# Side-chain replacements in a minibinder against Cx9C motif-containing protein 4

The starting design was a 74-residue, three-helix minibinder modelled against mitochondrial Cx9C motif-containing protein 4 from Agaricomycetes. Its first helix lay across a helical face of the target, while the loop after its second helix followed a target loop.

Target sequence: MQKVVCQNEACALQGCLGKNTYSPEKCDEQMRRLYLCCQRMYDSNSNADSHPCPMPSVVDRWLKSHPPQGQKSSEISG

Starting design: NNLEKTFFFIARYPAYEKAKKYIKQGVSEKEALKIIAKELEEDYPHKDYKEIIKLAVEDALEIVKKEYEKAKSQ

Here is the predicted structure of the unmutated complex.
Amino acid sequence: MQKVVCQNEACALQGCLGKNTYSPEKCDEQMRRLYLCCQRMYDSNSNADSHPCPMPSVVDRWLKSHPPQGQKSSEISG
Amino acid sequence: NNLEKTFFFIARYPAYEKAKKYIKQGVSEKEALKIIAKELEEDYPHKDYKEIIKLAVEDALEIVKKEYEKAKSQ
């Protein structure tokens, strides 16, 4: 069962992108879930890799530029 | 195979974001394909998916071109 780390998150993203071929931005939540899984993988084992996960710097940059919709970016006041 | 199919769909997302950037900057589709494919190959630790990345970038560029030409005609 341990074939690919983050496989469940990758499959969820695949499904979302298949439904939203021409609107990939609708799948930002699934992207976030995958990249958070990738981040946990790297935190647990810096030598790990998985096919759906890009390099750690790419994951970090994407997550910083795409904050969750439930957290408004105007949180500088609080 | 299932891993390759999954990766194809996943790679189209960052390809789409990069395509929007380069097409907006005026880079030709041919040049953008070369640049984006190389960037994505470097973003991932394995090279077995080079052709899959190229296909994903081609699809992403087609989508963005249609969006850009529609916006430009407005």

On binder helix 1, Ile10 sat against target Ala10, Leu13 and Leu34, and Tyr13 lay among target Leu17, Pro24, Met31 and Trp62. Binder Asp43 made a backbone-to-backbone hydrogen bond with target Met55, Tyr44 covered target Cys53 and Pro54, and Ile63 on helix 3 met target Tyr22.

All structures and outcomes were computed rather than measured, with each effect judged from a predicted interface. Each trial modified the best design so far, called the incumbent.

## 1. F7L and E17R

On binder helix 1, Phe7 grazed target His51 and Glu17 hydrogen-bonded to target His66. Benchmarked against the incumbent, the F7L/E17R variant ranked lower for predicted binding.

Leu7 kept the marginal contact, but Arg17 only brushed target Glu25 and His66, and binder Tyr13 lost target Trp62. The missing hydrogen bond may have contributed, although the replacements were not separated.

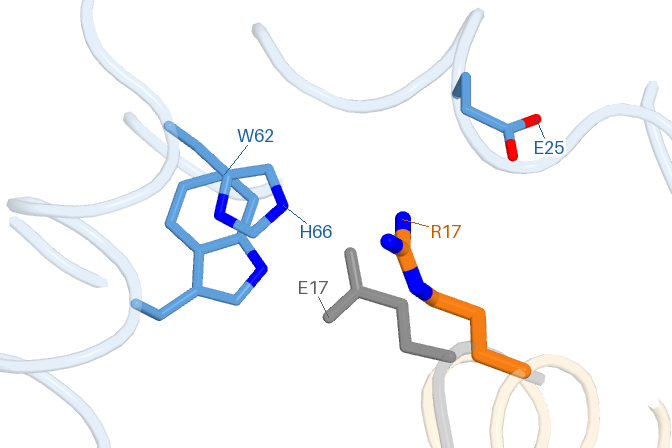
E17R is shown near target Glu25, Trp62 and His66, with the old side chain gray, the new one orange and target residues blue. Here and below, any dashes link polar atoms that lie close in one sampled model; the text goes by what most predictions agree on, which may be fewer bonds.

## 2. L3A and K5R

Early in binder helix 1, Leu3 rested on target Val4 and Lys5 lightly touched target Gln14. With L3A and K5R, predicted binding roughly matched that of the incumbent, which was retained.

Ala3 met target His51 instead, Arg5 stayed peripheral, and binder His46 gained a hydrogen bond to the backbone of target His51. These small shifts may have balanced out.

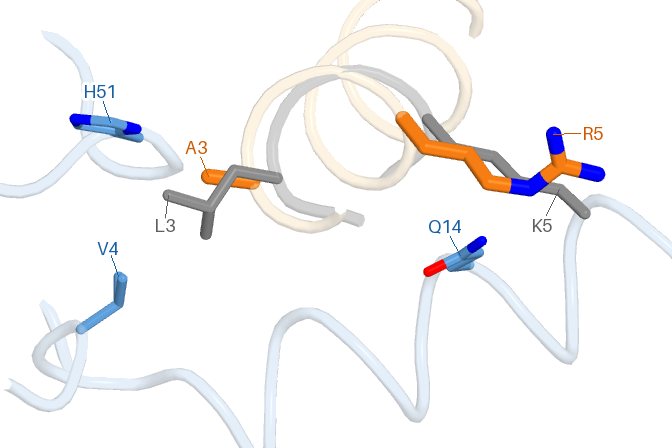
L3A and K5R are shown with target Val4, Gln14 and His51.

## 3. L3S and Y16F

L3S replaced the leucine beside target Val4, and Y16F removed the hydroxyl from a helix 1 ring lying on target Pro24. The variant was predicted to bind about as well as the incumbent and was not adopted.

Ser3 only skimmed target His51, while Phe16 preserved the proline contact. Neither the leucine nor the hydroxyl appeared essential.

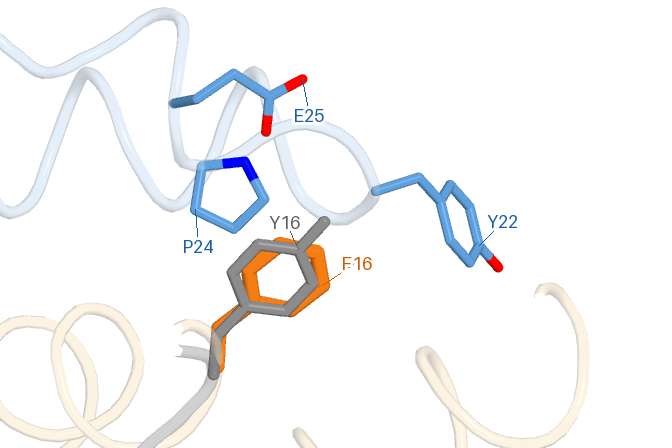
Y16F is shown with target Tyr22, Pro24 and Glu25.

## 4. A19I and K66V

Neither Ala19 on binder helix 1 nor Lys66 on helix 3 touched the target consistently. With the incumbent as the baseline, A19I and K66V raised predicted affinity, and both were carried forward.

Val66 settled against target Tyr22, while Ile19 remained outside the interface. Helix 1 contacts also shifted, with binder Phe7 engaging target His51 and binder Pro14 reaching target Met31. A compact nonpolar group beside the tyrosine ring plausibly helped, though an indirect contribution from Ile19 was also possible.

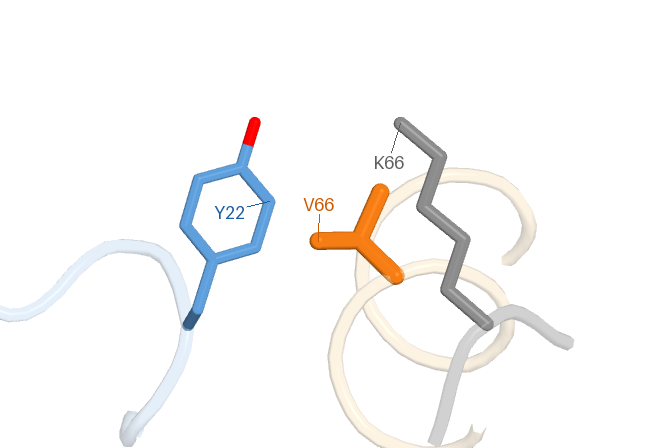
K66V is shown beside target Tyr22, with the old binder laid onto the new pose.

## 5. Y44L and Y49L

In the binder loop, Tyr44 covered target Cys53 and Pro54, and Tyr49 leaned on target His51. As a result of Y44L and Y49L, predicted affinity fell.

The leucines retained target Pro54 and His51, but position 44 no longer reached target Cys53. Broad aromatic rings may fit this loop better than shorter, branched side chains.

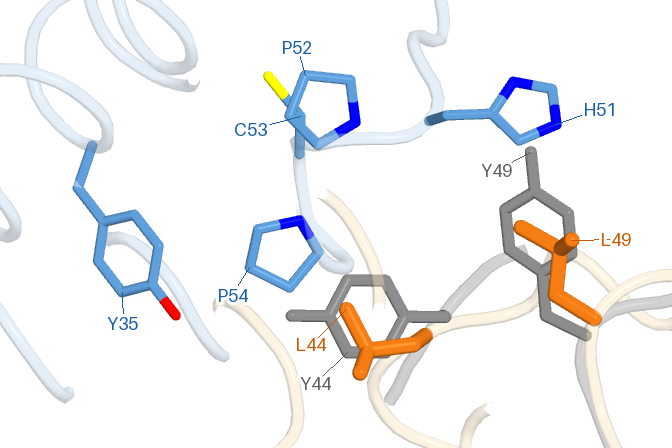
Y44L and Y49L are shown with target Tyr35 and His51 through Pro54.

## 6. F7L and Y44V

F7L replaced the binder ring against target His51, and Y44V the ring over target Cys53 and Pro54. Against the incumbent, the pair was predicted to lose on binding by a wide margin.

The variant could not be placed reliably on the target, so its contacts offered no explanation. Removing both rings may have left too little support along the target loop.

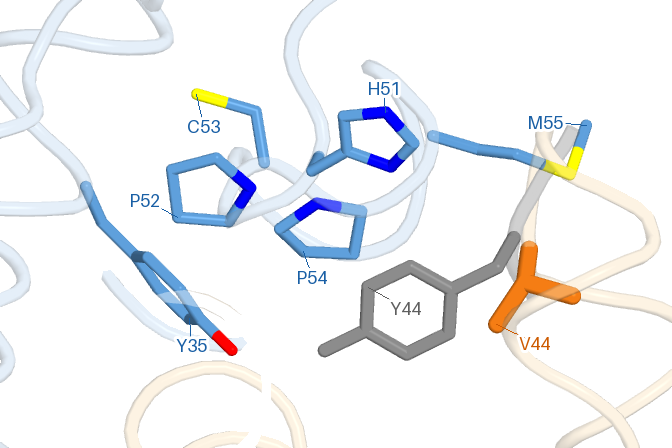
Y44V is shown with target Tyr35 and His51 through Met55.

## 7. Y13L and I63L

Binder Tyr13 contacted target Leu17, Pro24, Glu25 and Met31 and hydrogen-bonded to target Asp28, while binder Ile63 met target Thr21, Tyr22 and Pro24. Compared with the incumbent, the Y13L/I63L variant ranked far lower for predicted binding.

Leu13 kept only target Pro24 and Met31, and Leu63 lost the proline. Leucine has neither the reach nor the hydroxyl of tyrosine, a likely cost, although I63L may have shared responsibility.

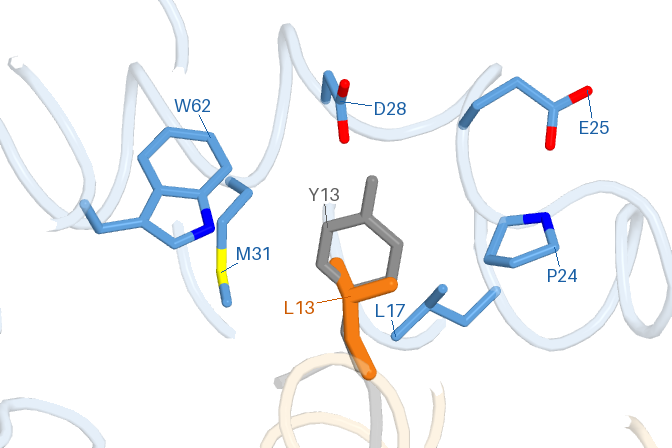
Y13L is shown with target Leu17, Pro24, Glu25, Asp28, Met31 and Trp62.

## 8. Y13S and Y49S

Y13S replaced the binder tyrosine bonded to target Asp28, and Y49S the one resting on target His51. This set greatly underperformed the incumbent in predicted binding.

Ser13 touched only target Leu17, and Ser49 scarcely reached target His51. Serine's hydroxyl evidently could not stand in for tyrosine's without a ring to extend it and cover the surrounding nonpolar surface.

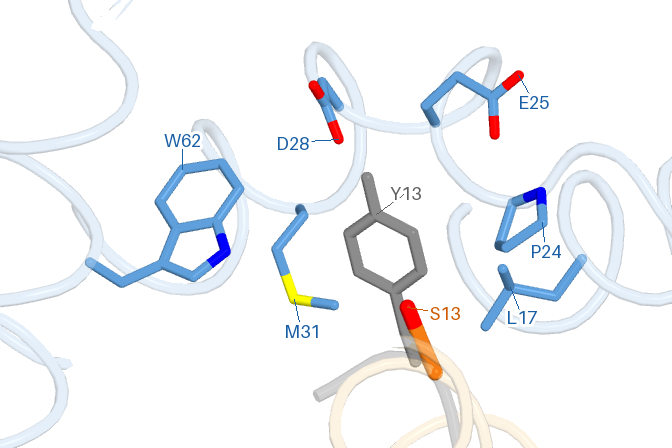
Y13S is shown with target Leu17, Pro24, Glu25, Asp28, Met31 and Trp62.

## 9. L3A and Y68I

Binder Leu3 lay against target Val4 and His51, whereas Tyr68 on helix 3 had no stable target partner. The L3A/Y68I variant was expected to bind about the same, leaving the incumbent in place.

Ala3 kept target His51, and Ile68 stayed off the interface. As in trials 2 and 3, bulk at position 3 seemed dispensable.

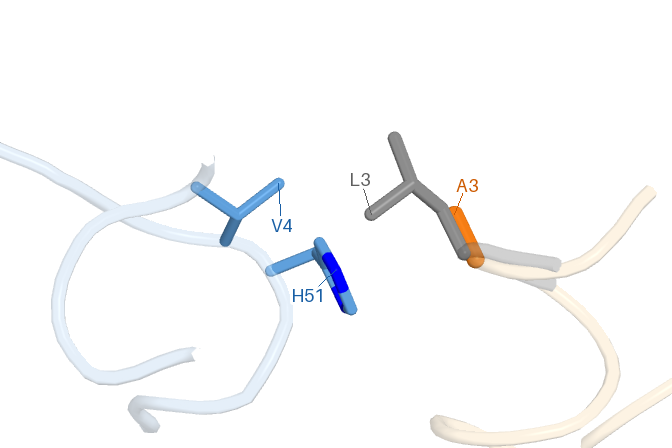
L3A is shown with target Val4 and His51.

## 10. I10F and Y16T

Binder Ile10 nestled among target Ala10, Leu13, Leu34 and Pro52, and Tyr16 lay on target Pro24 while hydrogen-bonding to target Glu25. Relative to the incumbent, I10F and Y16T lowered modelled affinity.

Phe10 lost target Leu34, Thr16 kept only the proline contact, and binder Thr6 lost its hydrogen bond to target Gln14. The larger ring may have fitted poorly and disturbed the neighbouring helical turn.

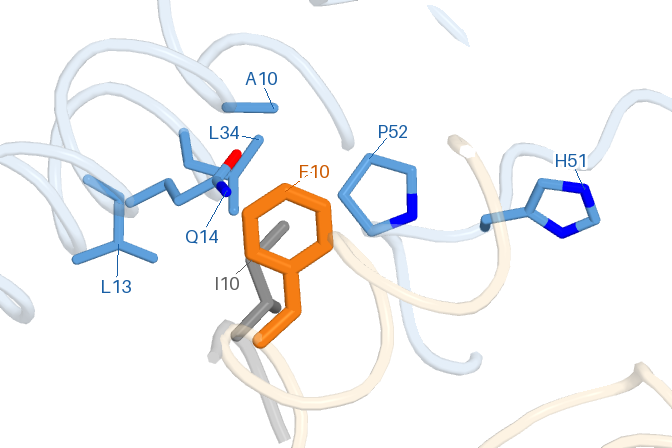
I10F is shown with target Ala10, Leu13, Gln14, Leu34, His51 and Pro52.

## 11. Y16V and Y44V

Binder Tyr16 engaged target Pro24 and Glu25, and binder Tyr44 spanned target Cys53 and Pro54. Following Y16V and Y44V, much predicted affinity was lost.

Each valine kept only its proline contact, and binder Glu17 lost a hydrogen bond to target Trp62. Together with trials 5 and 6, this suggested a need for the ring at position 44, although that position was never changed alone.

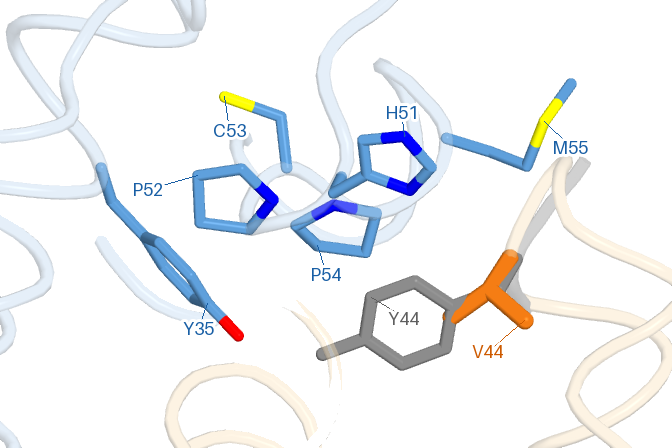
Y44V is shown with target Tyr35 and His51 through Met55.

## 12. F7W and I63V

F7W enlarged the binder ring beside target His51, and I63V shortened the side chain facing target Thr21, Tyr22 and Pro24. Against the incumbent, the pair was predicted to lose on binding.

Trp7 added a hydrogen bond to the backbone of target His51, and Val63 kept the same partners, though binder Tyr13 lost target Glu25. These contacts did not clearly explain the decline.

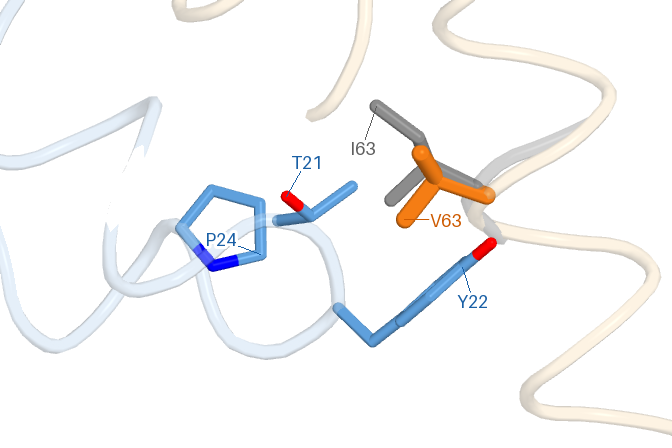
I63V is shown with target Thr21, Tyr22 and Pro24.

## 13. E42Q and H46Y

Glu42 on binder helix 2 grazed target Met55, and His46 in the loop lay loosely along target Asp49, Ser50 and His51. Benchmarked against the incumbent, the E42Q/H46Y variant ranked about equally for predicted binding and was set aside.

Gln42 remained marginal, while Tyr46 fitted more closely against that stretch and hydrogen-bonded to the backbone of target Ser50. Why the added contacts brought no benefit was unclear.

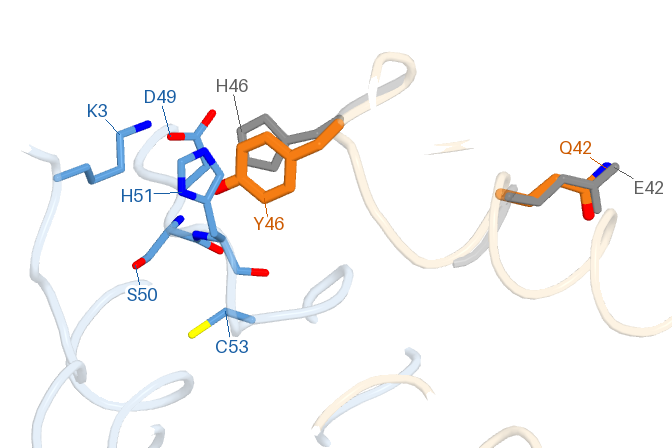
H46Y and E42Q are shown with target Lys3, Asp49, Ser50, His51 and Cys53.

## 14. I10M and V66L

Binder Ile10 occupied the nonpolar patch around target Leu13 and Leu34, and Val66 adjoined target Tyr22. The I10M/V66L set fell far short of the incumbent in computed binding.

Both new residues kept the same partners, and only the contact between binder Pro14 and target Met31 disappeared, leaving the size of the drop largely unexplained. One or both sites may prefer a compact, beta-branched shape to a longer, more flexible one.

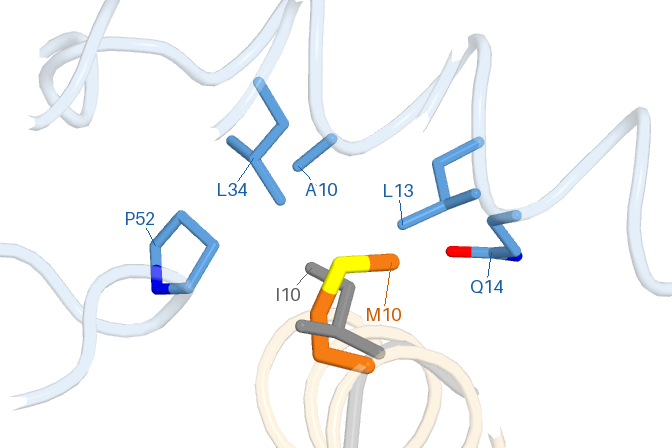
I10M is shown with target Ala10, Leu13, Gln14, Leu34 and Pro52.

## 15. I10V and Y16I

I10V trimmed the binder side chain in that same nonpolar patch, and Y16I replaced the tyrosine contacting target Pro24 and Glu25. The variant was predicted to bind about as well as the incumbent, which stayed.

Val10 lost target Leu13 but kept its other partners, and Ile16 still covered target Pro24. Position 10 apparently tolerated a smaller beta-branched residue, and position 16 did not seem to require a ring or a hydrogen bond.

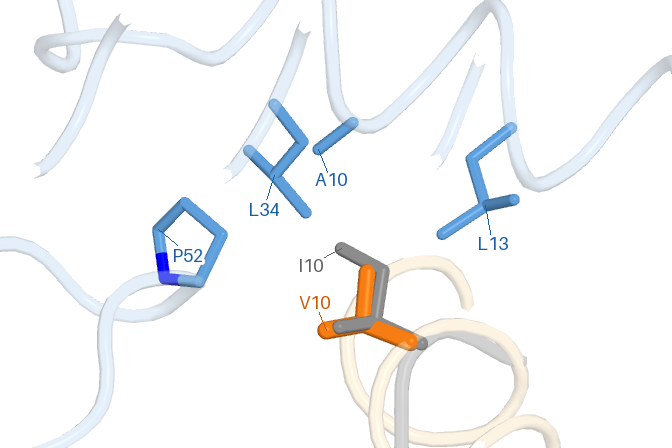
I10V is shown with target Ala10, Leu13, Leu34 and Pro52.

## 16. Y16F and E67N

Binder Tyr16 hydrogen-bonded to target Glu25, while Glu67 on binder helix 3 held a negative charge close to that same acidic residue. With the incumbent as the baseline, Y16F and E67N raised predicted affinity, and both were carried forward.

Phe16 stayed on target Pro24, and Asn67 formed a hydrogen bond to the backbone of target Tyr22. Exchanging charge repulsion for a neutral amide's hydrogen bond was a plausible cause. Y16F had accompanied no gain in trial 3, but that different background did not isolate either replacement.

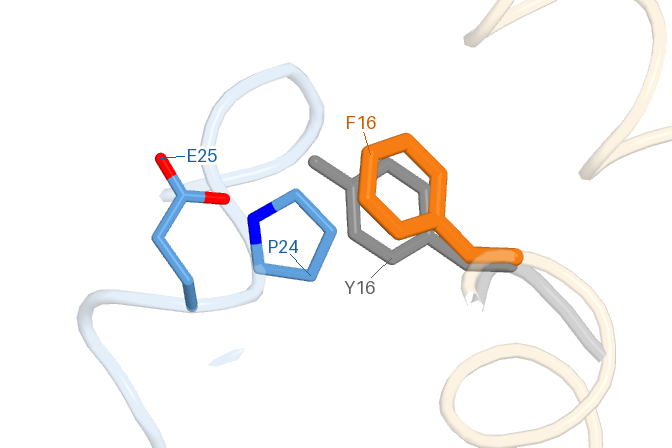
Y16F is shown with target Pro24 and Glu25.

## 17. F7M and I52V

In the new incumbent, Phe7 only brushed target His51, and Ile52 on helix 3 made no persistent target contact. As a result of F7M and I52V, predicted affinity was neither clearly gained nor lost, and the pair was not kept.

Met7 lay against target His51 and Pro52, while Val52 remained away from the target. Binder Thr6 lost its packing against target Gln14, possibly offsetting the added contacts.

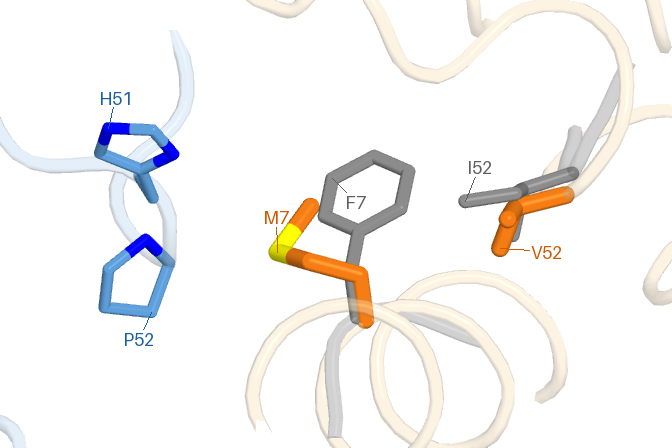
F7M and I52V are shown with target His51 and Pro52.

## 18. P14I and F16Y

On binder helix 1, Pro14 now had no consistent target partner, and Phe16 rested on target Pro24. Against the incumbent, P14I with F16Y was expected to lose on binding.

Ile14 reached target Met31 and Tyr16 regained its hydrogen bond to target Glu25, but binder Ile10 lost target Ala10 and Leu34. Removing the proline may have altered the helix geometry and unseated Ile10, although a cost from F16Y could not be excluded.

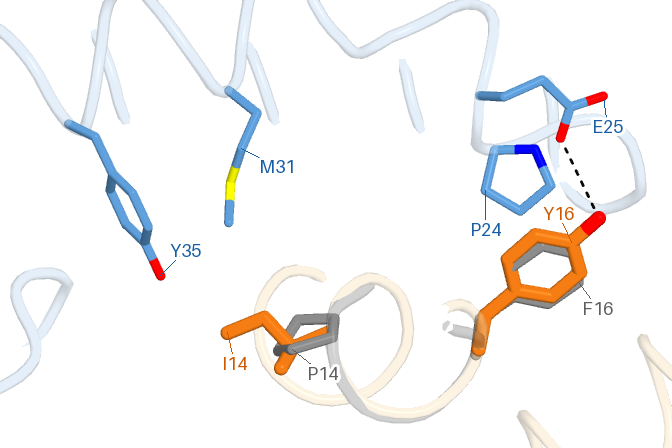
F16Y and P14I are shown with target Pro24, Glu25, Met31 and Tyr35.

## The final design and the target's preferences

The best design came from trial 16 and carried Y16F, A19I, K66V and E67N. It ranked far above the start for predicted binding, and its interface was modelled with confidence.

Final design: NNLEKTFFFIARYPAFEKIKKYIKQGVSEKEALKIIAKELEEDYPHKDYKEIIKLAVEDALEIVKVNYEKAKSQ

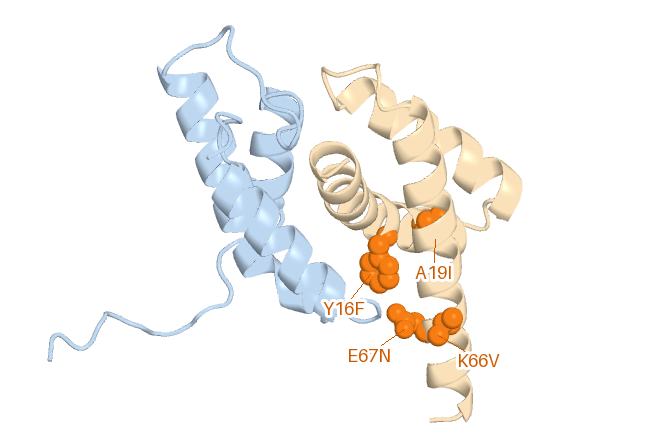
The final complex is shown with the target pale blue, the binder pale orange and the side chains that differ from the start as orange spheres.

The predictions favored an interface built on binder positions 10, 13 and 44, although all the evidence came from paired replacements. Position 10 suited isoleucine or valine against the nonpolar patch around target Leu34. Position 13 suited tyrosine, which covered target Leu17, Pro24 and Met31 while bonding to target Asp28. Position 44 suited tyrosine over target Cys53 and Pro54, next to the backbone hydrogen bond made by binder Asp43.

Around target Tyr22 and Pro24, the favored binder offered a hydrophobic side chain such as phenylalanine at 16, isoleucine at 63, valine at 66 and a neutral asparagine at 67. Binder position 3 was permissive, and extra contacts from positions 7 and 46 brought no evident gain.

The predictions argued against shrinking binder Tyr13 or Tyr44, placing phenylalanine or methionine at position 10, and leaving an acidic side chain near target Glu25. More tentatively, they also favored keeping binder Pro14 and Glu17.